The target is a DUF2190 family protein with this sequence: MRTLNDYFIYGEIADISTGSSTYVAVPDGGKVIKIITALQGAISGGNAAISFEIGGTAITGGGITVAHSGSAAGDIDTAEPTAANQVEEGGSIEMITDGGSTGTKKLGVTFVIRR

The starting design is a 94-residue minibinder: SRKEYKRQIRRAIVLLGIHIEQYKDLTAKAVIRTFENFVKVFKKHAQYRGGRKIIRLLRKQIRIVKKDMNMSVKALKRILRKVRRFLRKVLKAN

Co-folded model of the target and the binder:
């Protein structure tokens, strides 16, 4: 391996269709360079807006729209953060859905953190 | 606290921006749900400068959208931008 600087953490939003906030623990410091979401079932009614925060500040370039039209389990969305993306060991990342969609579905979230 | 109130205003601004950047697929139902979520949030902060006004604006816009569920994407974005402008104004005042 040329470099082993990246590591991965994951969390779940239990129901993206109810406005909510969910935290994921950060075991080591670094920079969030990619956010990947995996929808666990079809949603309807409208798109959900997903935001991610570190220390109460939104990660720049981290916003994700989970589309309702044609949606299915396994749908992937990605963001590539550009700023406000530094995390500290022992900190957390807050995952926020605005509840814009209809239907109780989980959203799996993978963070790629570069040390 | 006032810090948390300001954080919730900034968060709402970001979430509105995500919807505004969509080209199509913005729906009246999503706008109503988003605004209903914001009402729940800002009820906890009604004591701060502008807090009750945020709630009143959100409820007014929900009524407007409910009266025309077939509102165009352009009209829905105009509503989102109106709310975002007011949130920015309140944030600046605090």
């Amino acid at each position: 391996m040329r470099t082993l600087n990246d590591y991965f953490i994951y969390g779940e939003i239990a129901d993206i269709s109810t406005g909510s906030s969910t935290y994921v623990a950060v075991p080591d410091g670094g920079k969030v360079i990619k956010i990947i979401t995996a929808l666990q079932g079809a949603i309807s009614g409208g798109n959900a807006a997903i935001s991610f925060e570190i220390g109460g500040t939104a990660i720049t370039g981290g916003g994700i729209t989970v589309a309702h039209s044609g949606s299915a389990a396994g749908d992937i969305d990605t963001a590539e953060p550009t700023a406000a993306n530094q995390v500290e060991e022992g900190g957390s990342i807050e995952m926020i859905t605005d509840g814009g969609s209809t239907g109780t579905k989980k959203l799996g979230v993978t963070f790629v953190i570069r040390r | 606290s006032r810090k948390e109130y300001k954080r919730q205003i900034r968060r709402a601004i970001v979430l509105l921006g995500i919807h505004i950047e969509q080209y199509k697929d913005l729906t009246a139902k999503a706008v109503i749900r988003t605004f209903e979520n914001f009402v729940k949030v800002f009820k906890k902060h009604a004591q701060y400068r502008g807090g009750r006004k945020i709630i009143r604006l959100l409820r007014k816009q929900i009524r407007i959208v409910k009266k025309d569920m077939n509102m165009s994407v352009k009209a829905l974005k105009r509503i989102l931008r109106k709310v975002r402008r007011f949130l920015r104004k309140v944030l600046k005042a605090n």

The site is a patch of target strands bordered by glycine-rich loops. Ala49, Ser51 and Ile96 offer a packing surface, with acidic Glu53 and Glu94 toward one end and Asp98, Asn47 and Thr65 toward the other. The binder lays helix 1 across the strands, while the following loop and helix 2 meet the target loops around Gly45 and Gly100. All structures and binding effects described here are predicted by computation, and none has been measured in a lab.

## Design 1: Thr34→Val

Thr34→Val is predicted to improve binding over the starting design. In helix 2, the threonine packs against target Asp98 and hydrogen bonds to it. Valine is about the same size and keeps the packing without the bond, which suggests the hydroxyl is dispensable. Valine is also somewhat more comfortable in a helix.

Elsewhere, binder Lys24 gains contacts with target Thr65 and Asp77, and binder Gln22 stops packing against target Asn47, so the benefit may not be purely local. This design becomes the baseline, the best so far, and Val34 carries forward.

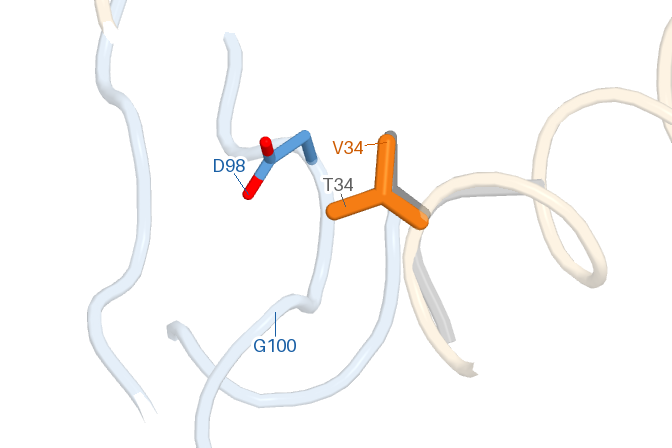
Thr34→Val beside target Asp98 and Gly100, with the old side chain gray, the new one orange and target residues blue. Throughout, dashed lines are the polar contacts of just the one model drawn; the description keeps to bonds found in a majority of the models.

## Design 2: Lys24→Glu

With Lys24→Glu, predicted affinity is essentially unchanged. This loop lysine forms a salt bridge with target Asp77, rests against target Thr65 and hydrogen bonds to its backbone. Glutamate trades all of that for a contact with target Ala67. Since even a charge reversal is tolerated, the lysine's interactions probably add little. The baseline keeps Lys24.

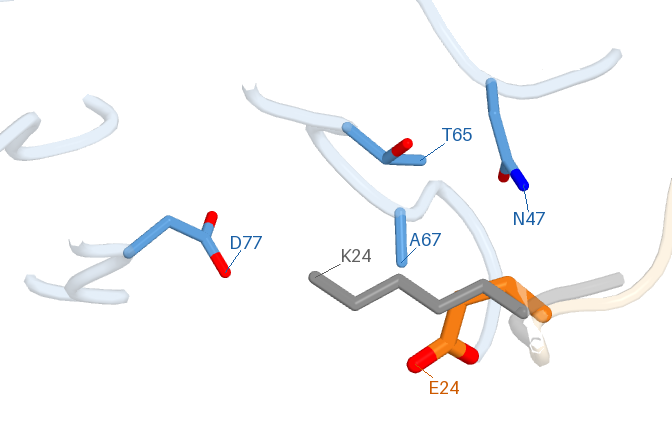
Lys24→Glu with target Asn47, Thr65, Ala67 and Asp77.

## Design 3: His19→Trp

His19→Trp brings a large predicted loss. From helix 1, the histidine lies against target Ala49 and hydrogen bonds to target Asp98. The tryptophan variant cannot be placed reliably on the target, so there are no new contacts to interpret. A plausible reading is that the double ring is too bulky to fit while preserving that bond. His19 stays.

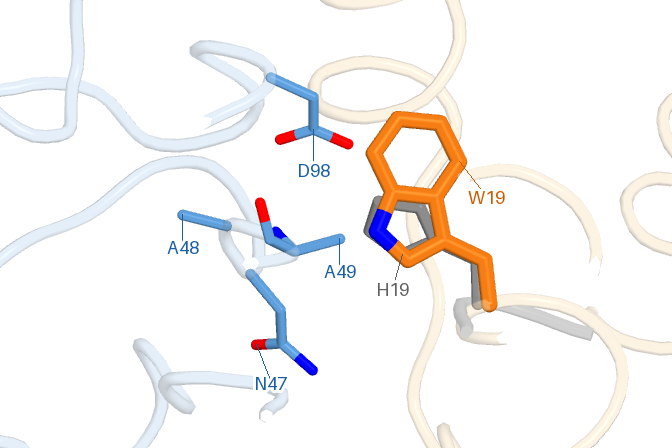
His19→Trp laid onto the baseline pose, near target Asn47, Ala48, Ala49 and Asp98.

## Design 4: Lys29→Gln

The predicted effect of Lys29→Gln is neutral. Both side chains reach from helix 2 to target Gly45, and glutamine adds a hydrogen bond to target Thr102. A bond at the edge of an interface often just replaces one made to water, which may be why it brings no advantage. The mutation is not kept.

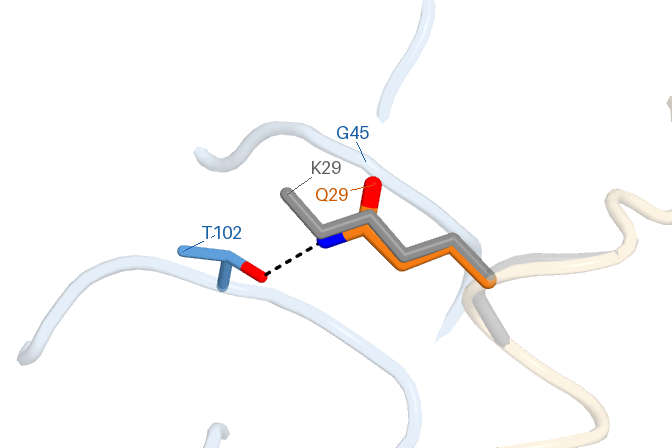
Lys29→Gln next to target Gly45 and Thr102.

## Design 5: Lys24→Ile

Lys24→Ile performs on a par with the baseline in silico. Isoleucine makes no lasting contact with the target, so the links to target Thr65 and Asp77 disappear. A hydrogen bond from the backbone of binder Asp25 to target Asn47 goes too. Lys24 remains, though with acidic and hydrophobic replacements both tolerated, its contacts seem unlikely to explain the predicted gain in design 1.

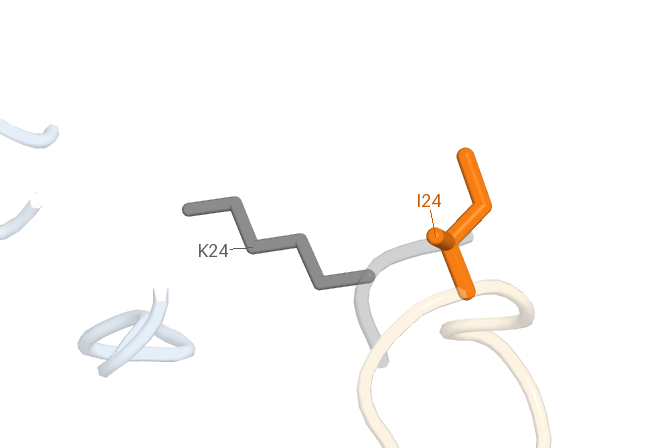
Lys24→Ile with the old binder laid onto the new pose and no target residue near enough to draw.

## Design 6: His19→Tyr

Predicted affinity decreases sharply with His19→Tyr. As with tryptophan, no trustworthy bound arrangement emerges to compare with the histidine's contacts to target Ala49 and Asp98. Tyrosine can donate a hydrogen bond, but its hydroxyl sits farther from the backbone than histidine's nitrogens, likely too far out for this spot. The baseline is unchanged.

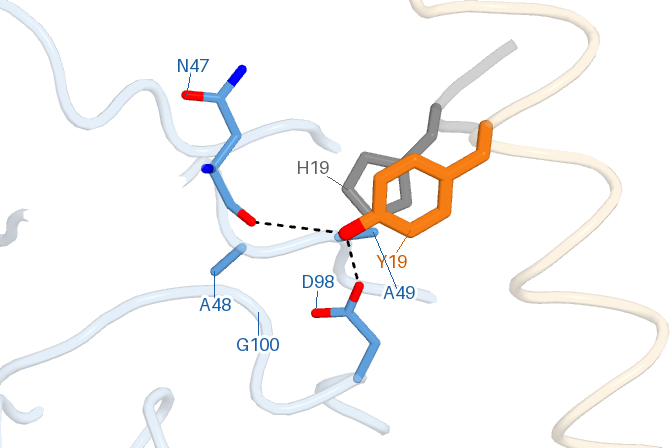
His19→Tyr among target Asn47, Ala48, Ala49, Asp98 and Gly100.

## Design 7: His19→Arg

His19→Arg is predicted to impair binding, though less severely than the two larger aromatics. Arginine still touches target Ala49, forms a salt bridge with target Asp98 and hydrogen bonds to the backbone of target Asn47.

The surroundings shift, however. Binder Leu15 exchanges its contact with target Ala49 for one with Ser51, binder Lys24 leaves target Thr65, and binder Asp25 bonds to target His68. Flexible arginine may fit only by disturbing its neighbors. All three replacements are larger than histidine, which points to a size limit, and His19 is retained.

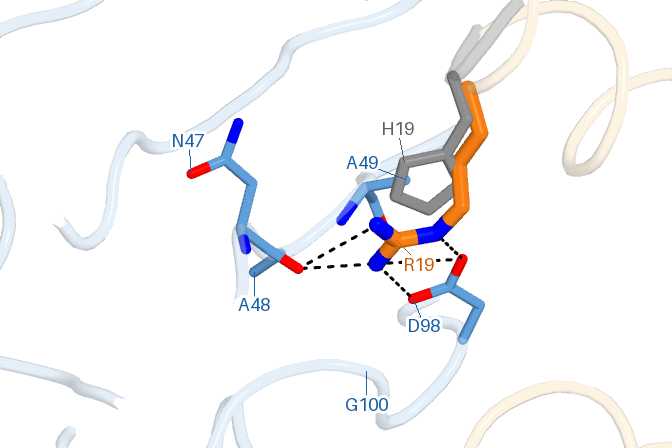
His19→Arg with target Asn47, Ala48, Ala49, Asp98 and Gly100.

## Design 8: Tyr23→Asp

Predicted affinity increases with Tyr23→Asp. The tyrosine, in the loop just after helix 1, has no consistent contact with the target. The much shorter aspartate hydrogen bonds to target Asn47 and nestles against both it and Thr65. A carboxylate is a natural acceptor for an asparagine amide.

Binder Asp25 also gains a bond to target Asn47, and binder Gln22 swaps its packing against target Thr65 for bonds to the backbone of Gly63 and Thr65. Binder Lys24 lets go of that threonine. The loop appears to settle better against the target, and this becomes the new baseline, carrying Asp23 and Val34.

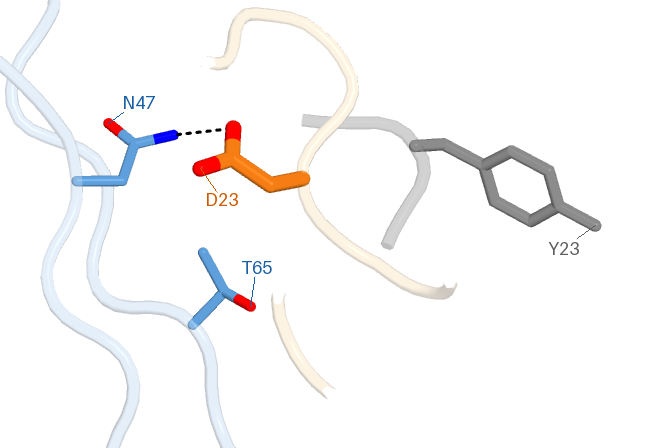
Tyr23→Asp near target Asn47 and Thr65, with the old binder laid onto the new pose.

## Design 9: Arg33→Lys

Arg33→Lys makes no appreciable difference to predicted binding. The helix 2 arginine hydrogen bonds to the target backbone at Ser17, Gly99 and Ser101, and lies along Gly100 and Ser101. Lysine keeps everything except the Gly99 bond, so another long donor seems to serve equally well. The baseline keeps Arg33.

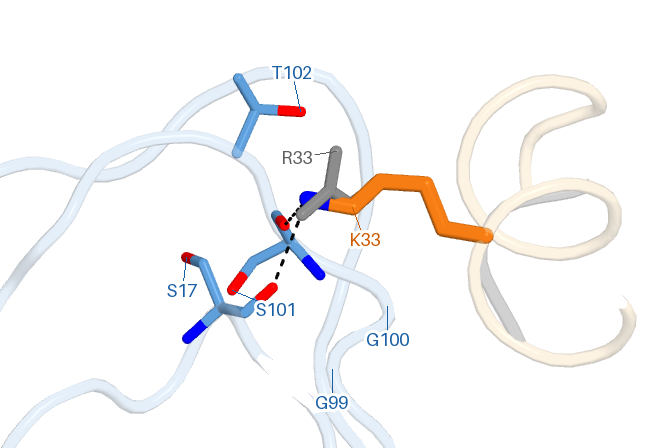
Arg33→Lys beside target Ser17, Gly99, Gly100, Ser101 and Thr102.

## Design 10: Arg11→Phe

The predicted effect of Arg11→Phe is strongly negative. In helix 1, the arginine forms salt bridges with target Glu53 and Glu94 while packing against target Ile96. Phenylalanine touches all three but supplies no charge. Its ring probably shields the two carboxylates from water without giving them a partner in return. The mutation is dropped.

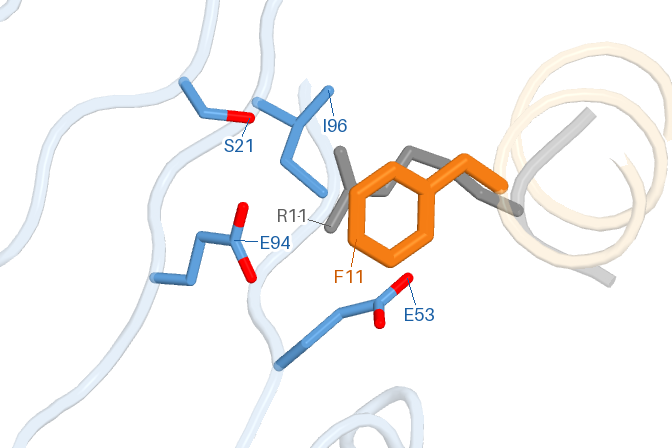
Arg11→Phe with target Ser21, Glu53, Glu94 and Ile96.

## Design 11: Asn37→Gln

Asn37→Gln leaves predicted affinity about where it is. The asparagine in helix 2 only grazes target Gly19 and Asp98. With one more methylene, glutamine makes fuller contact with Gly19, but that small peripheral patch is apparently worth little. Asn37 stays.

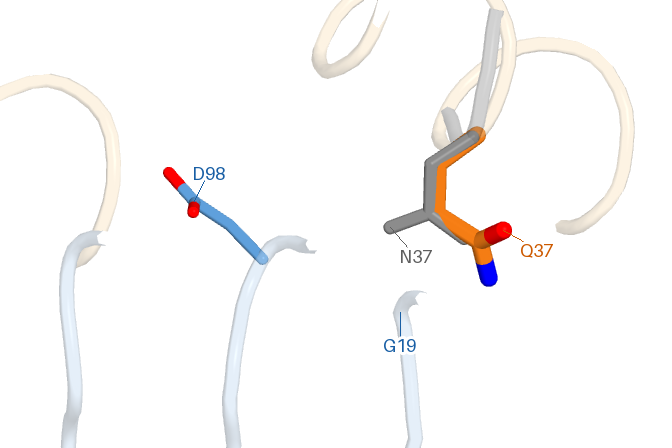
Asn37→Gln near target Gly19 and Asp98.

## Design 12: Thr27→Ser

Thr27→Ser gives neither a predicted gain nor a loss. This loop threonine hydrogen bonds to the backbone of target Gly45 and touches target Gly46. Serine keeps the bond and loses the packing, suggesting that the methyl group is optional. Both residues have a hydroxyl, so the value of the bond itself is untested. The baseline retains Thr27.

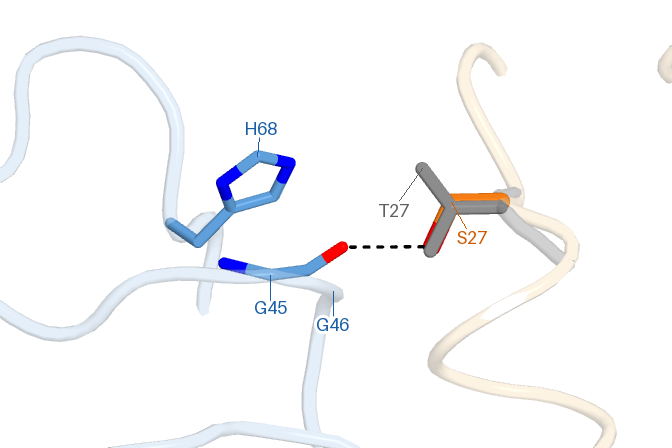
Thr27→Ser alongside target Gly45, Gly46 and His68.

## Design 13: Arg11→Asp

Arg11→Asp underperforms the baseline in silico. Aspartate still contacts target Ile96, but the salt bridges give way to a negative charge close to target Glu53 and Glu94. Losing the positive charge is the likely cost shared with Arg11→Phe. The contacts do not explain why aspartate fares less badly despite the expected repulsion. Arg11 is kept.

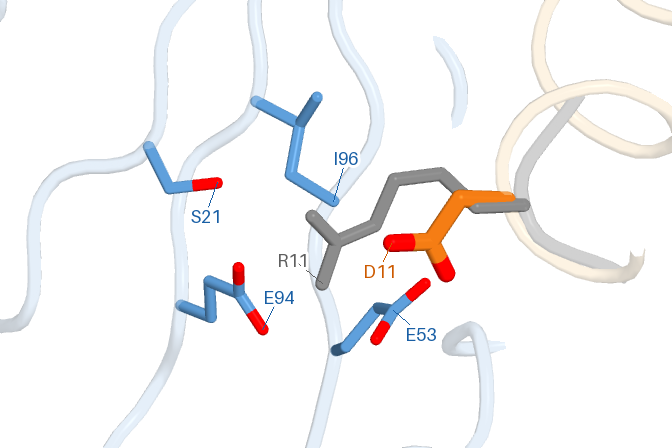
Arg11→Asp with target Ser21, Glu53, Glu94 and Ile96.

## Design 14: Arg33→Gln

Predicted binding holds steady with Arg33→Gln. Glutamine preserves the hydrogen bonds to the target backbone at Gly99 and Ser101 and adds one to target Thr102. It gives up the Ser17 bond and the packing along Gly100 and Ser101. Taken with the lysine result, this suggests that a neutral donor suits this target loop as well as a charged one. The baseline does not change.

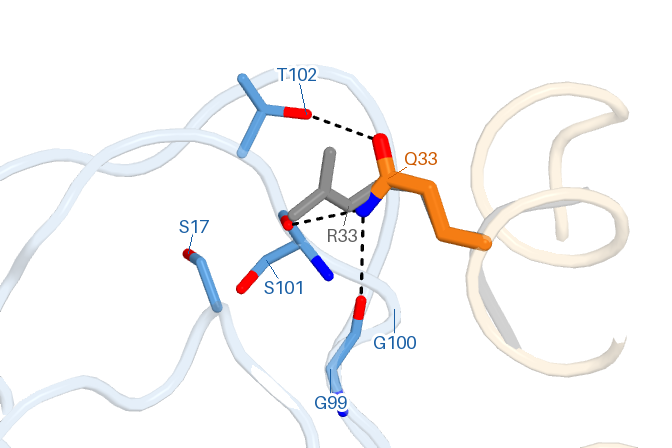
Arg33→Gln beside target Ser17, Gly99, Gly100, Ser101 and Thr102.

## Design 15: Lys29→Ile

Lys29→Ile roughly matches the baseline in silico. Isoleucine rests against target Gly45 just as lysine does. Charged, polar and hydrophobic side chains all make this contact with similar results, so the position seems to care little about chemistry. Lys29 remains.

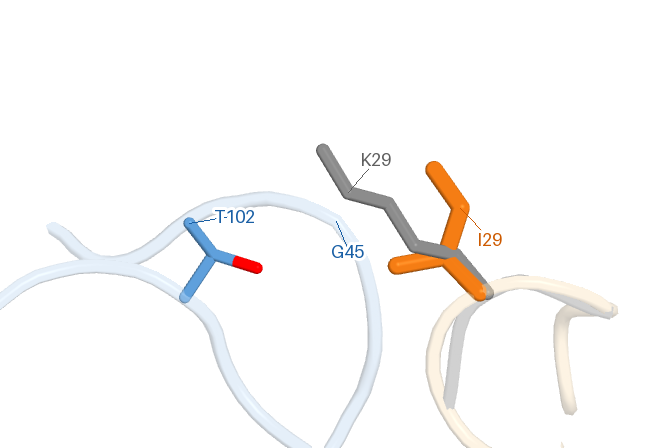
Lys29→Ile next to target Gly45 and Thr102.

## Design 16: Gln22→Met

For Gln22→Met, the predicted effect is negligible. At the end of helix 1, glutamine hydrogen bonds to the backbone of target Gly63 and Thr65 and to the Thr65 side chain. Methionine simply packs against Gly63. Either that packing compensates or the bonds contribute little, so they may not be the source of the predicted gain in design 8. Gln22 stays.

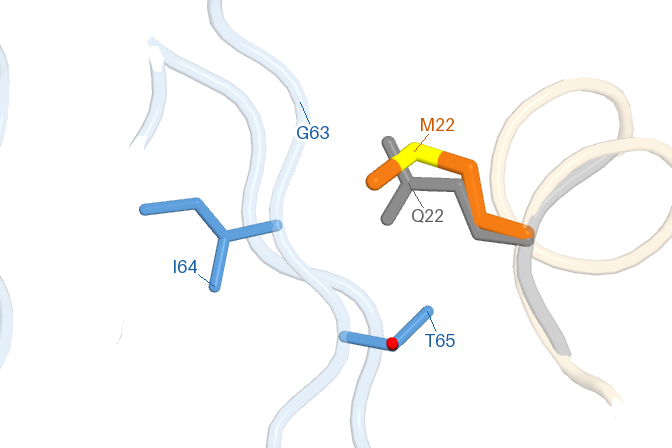
Gln22→Met with target Gly63, Ile64 and Thr65.

## Design 17: Asp23→Thr

Asp23→Thr results in a predicted loss. Threonine still touches target Asn47, but the hydrogen bond to it and the packing against target Thr65 are gone. Binder Leu15 picks up a contact with target Ser51, evidently without making up the difference. Aspartate outperforms both tyrosine and threonine in silico, which suggests that its own contacts matter beyond the removal of a bulky ring. Asp23 is retained.

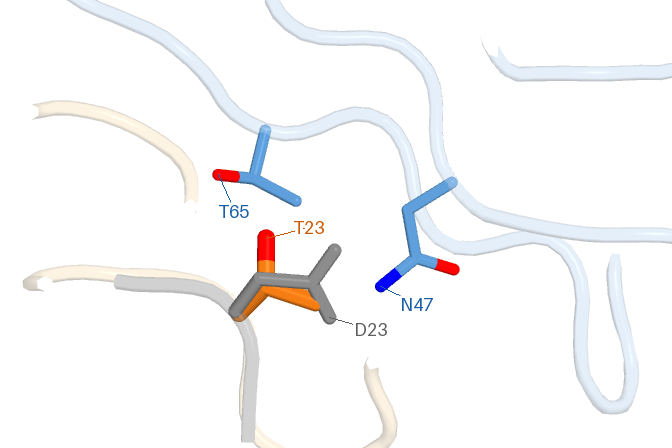
Asp23→Thr near target Asn47 and Thr65.

## What the predictions favor

The best design overall is design 8, Tyr23→Asp/Thr34→Val. It shows a large predicted gain over the start and has a confidently modelled interface.

Its sequence is: SRKEYKRQIRRAIVLLGIHIEQDKDLTAKAVIRVFENFVKVFKKHAQYRGGRKIIRLLRKQIRIVKKDMNMSVKALKRILRKVRRFLRKVLKAN

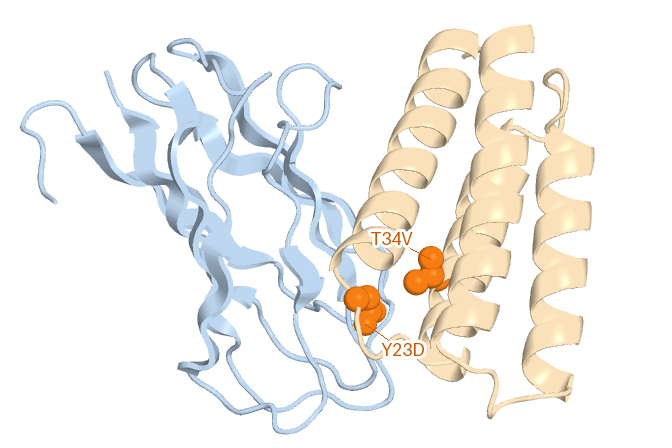
The final complex, with the target pale blue, the binder pale orange and the Tyr23→Asp/Thr34→Val side chains as orange spheres.

Among the binder positions varied, 11, 19 and 23 carry the interface. The predictions favor arginine at 11 to pair with target Glu53 and Glu94, a compact histidine at 19 between target Ala49 and Asp98, and aspartate at 23 against target Asn47 and Thr65. At 34, beside target Asp98, they prefer nonpolar valine to threonine. Binder Val14, Leu15, Ile18 and Ala30 supply packing in the model, but no mutation tests their importance.

There is more freedom at binder positions 22, 24, 29 and 37. Position 27 accepts either small hydroxyl residue, and 33 accepts each of the long hydrogen bond donors tried. The changes to avoid, by these predictions, are an aromatic or acidic residue at 11, a larger side chain at 19, especially a larger ring, and a residue at 23 that gives up the hydrogen bond to target Asn47.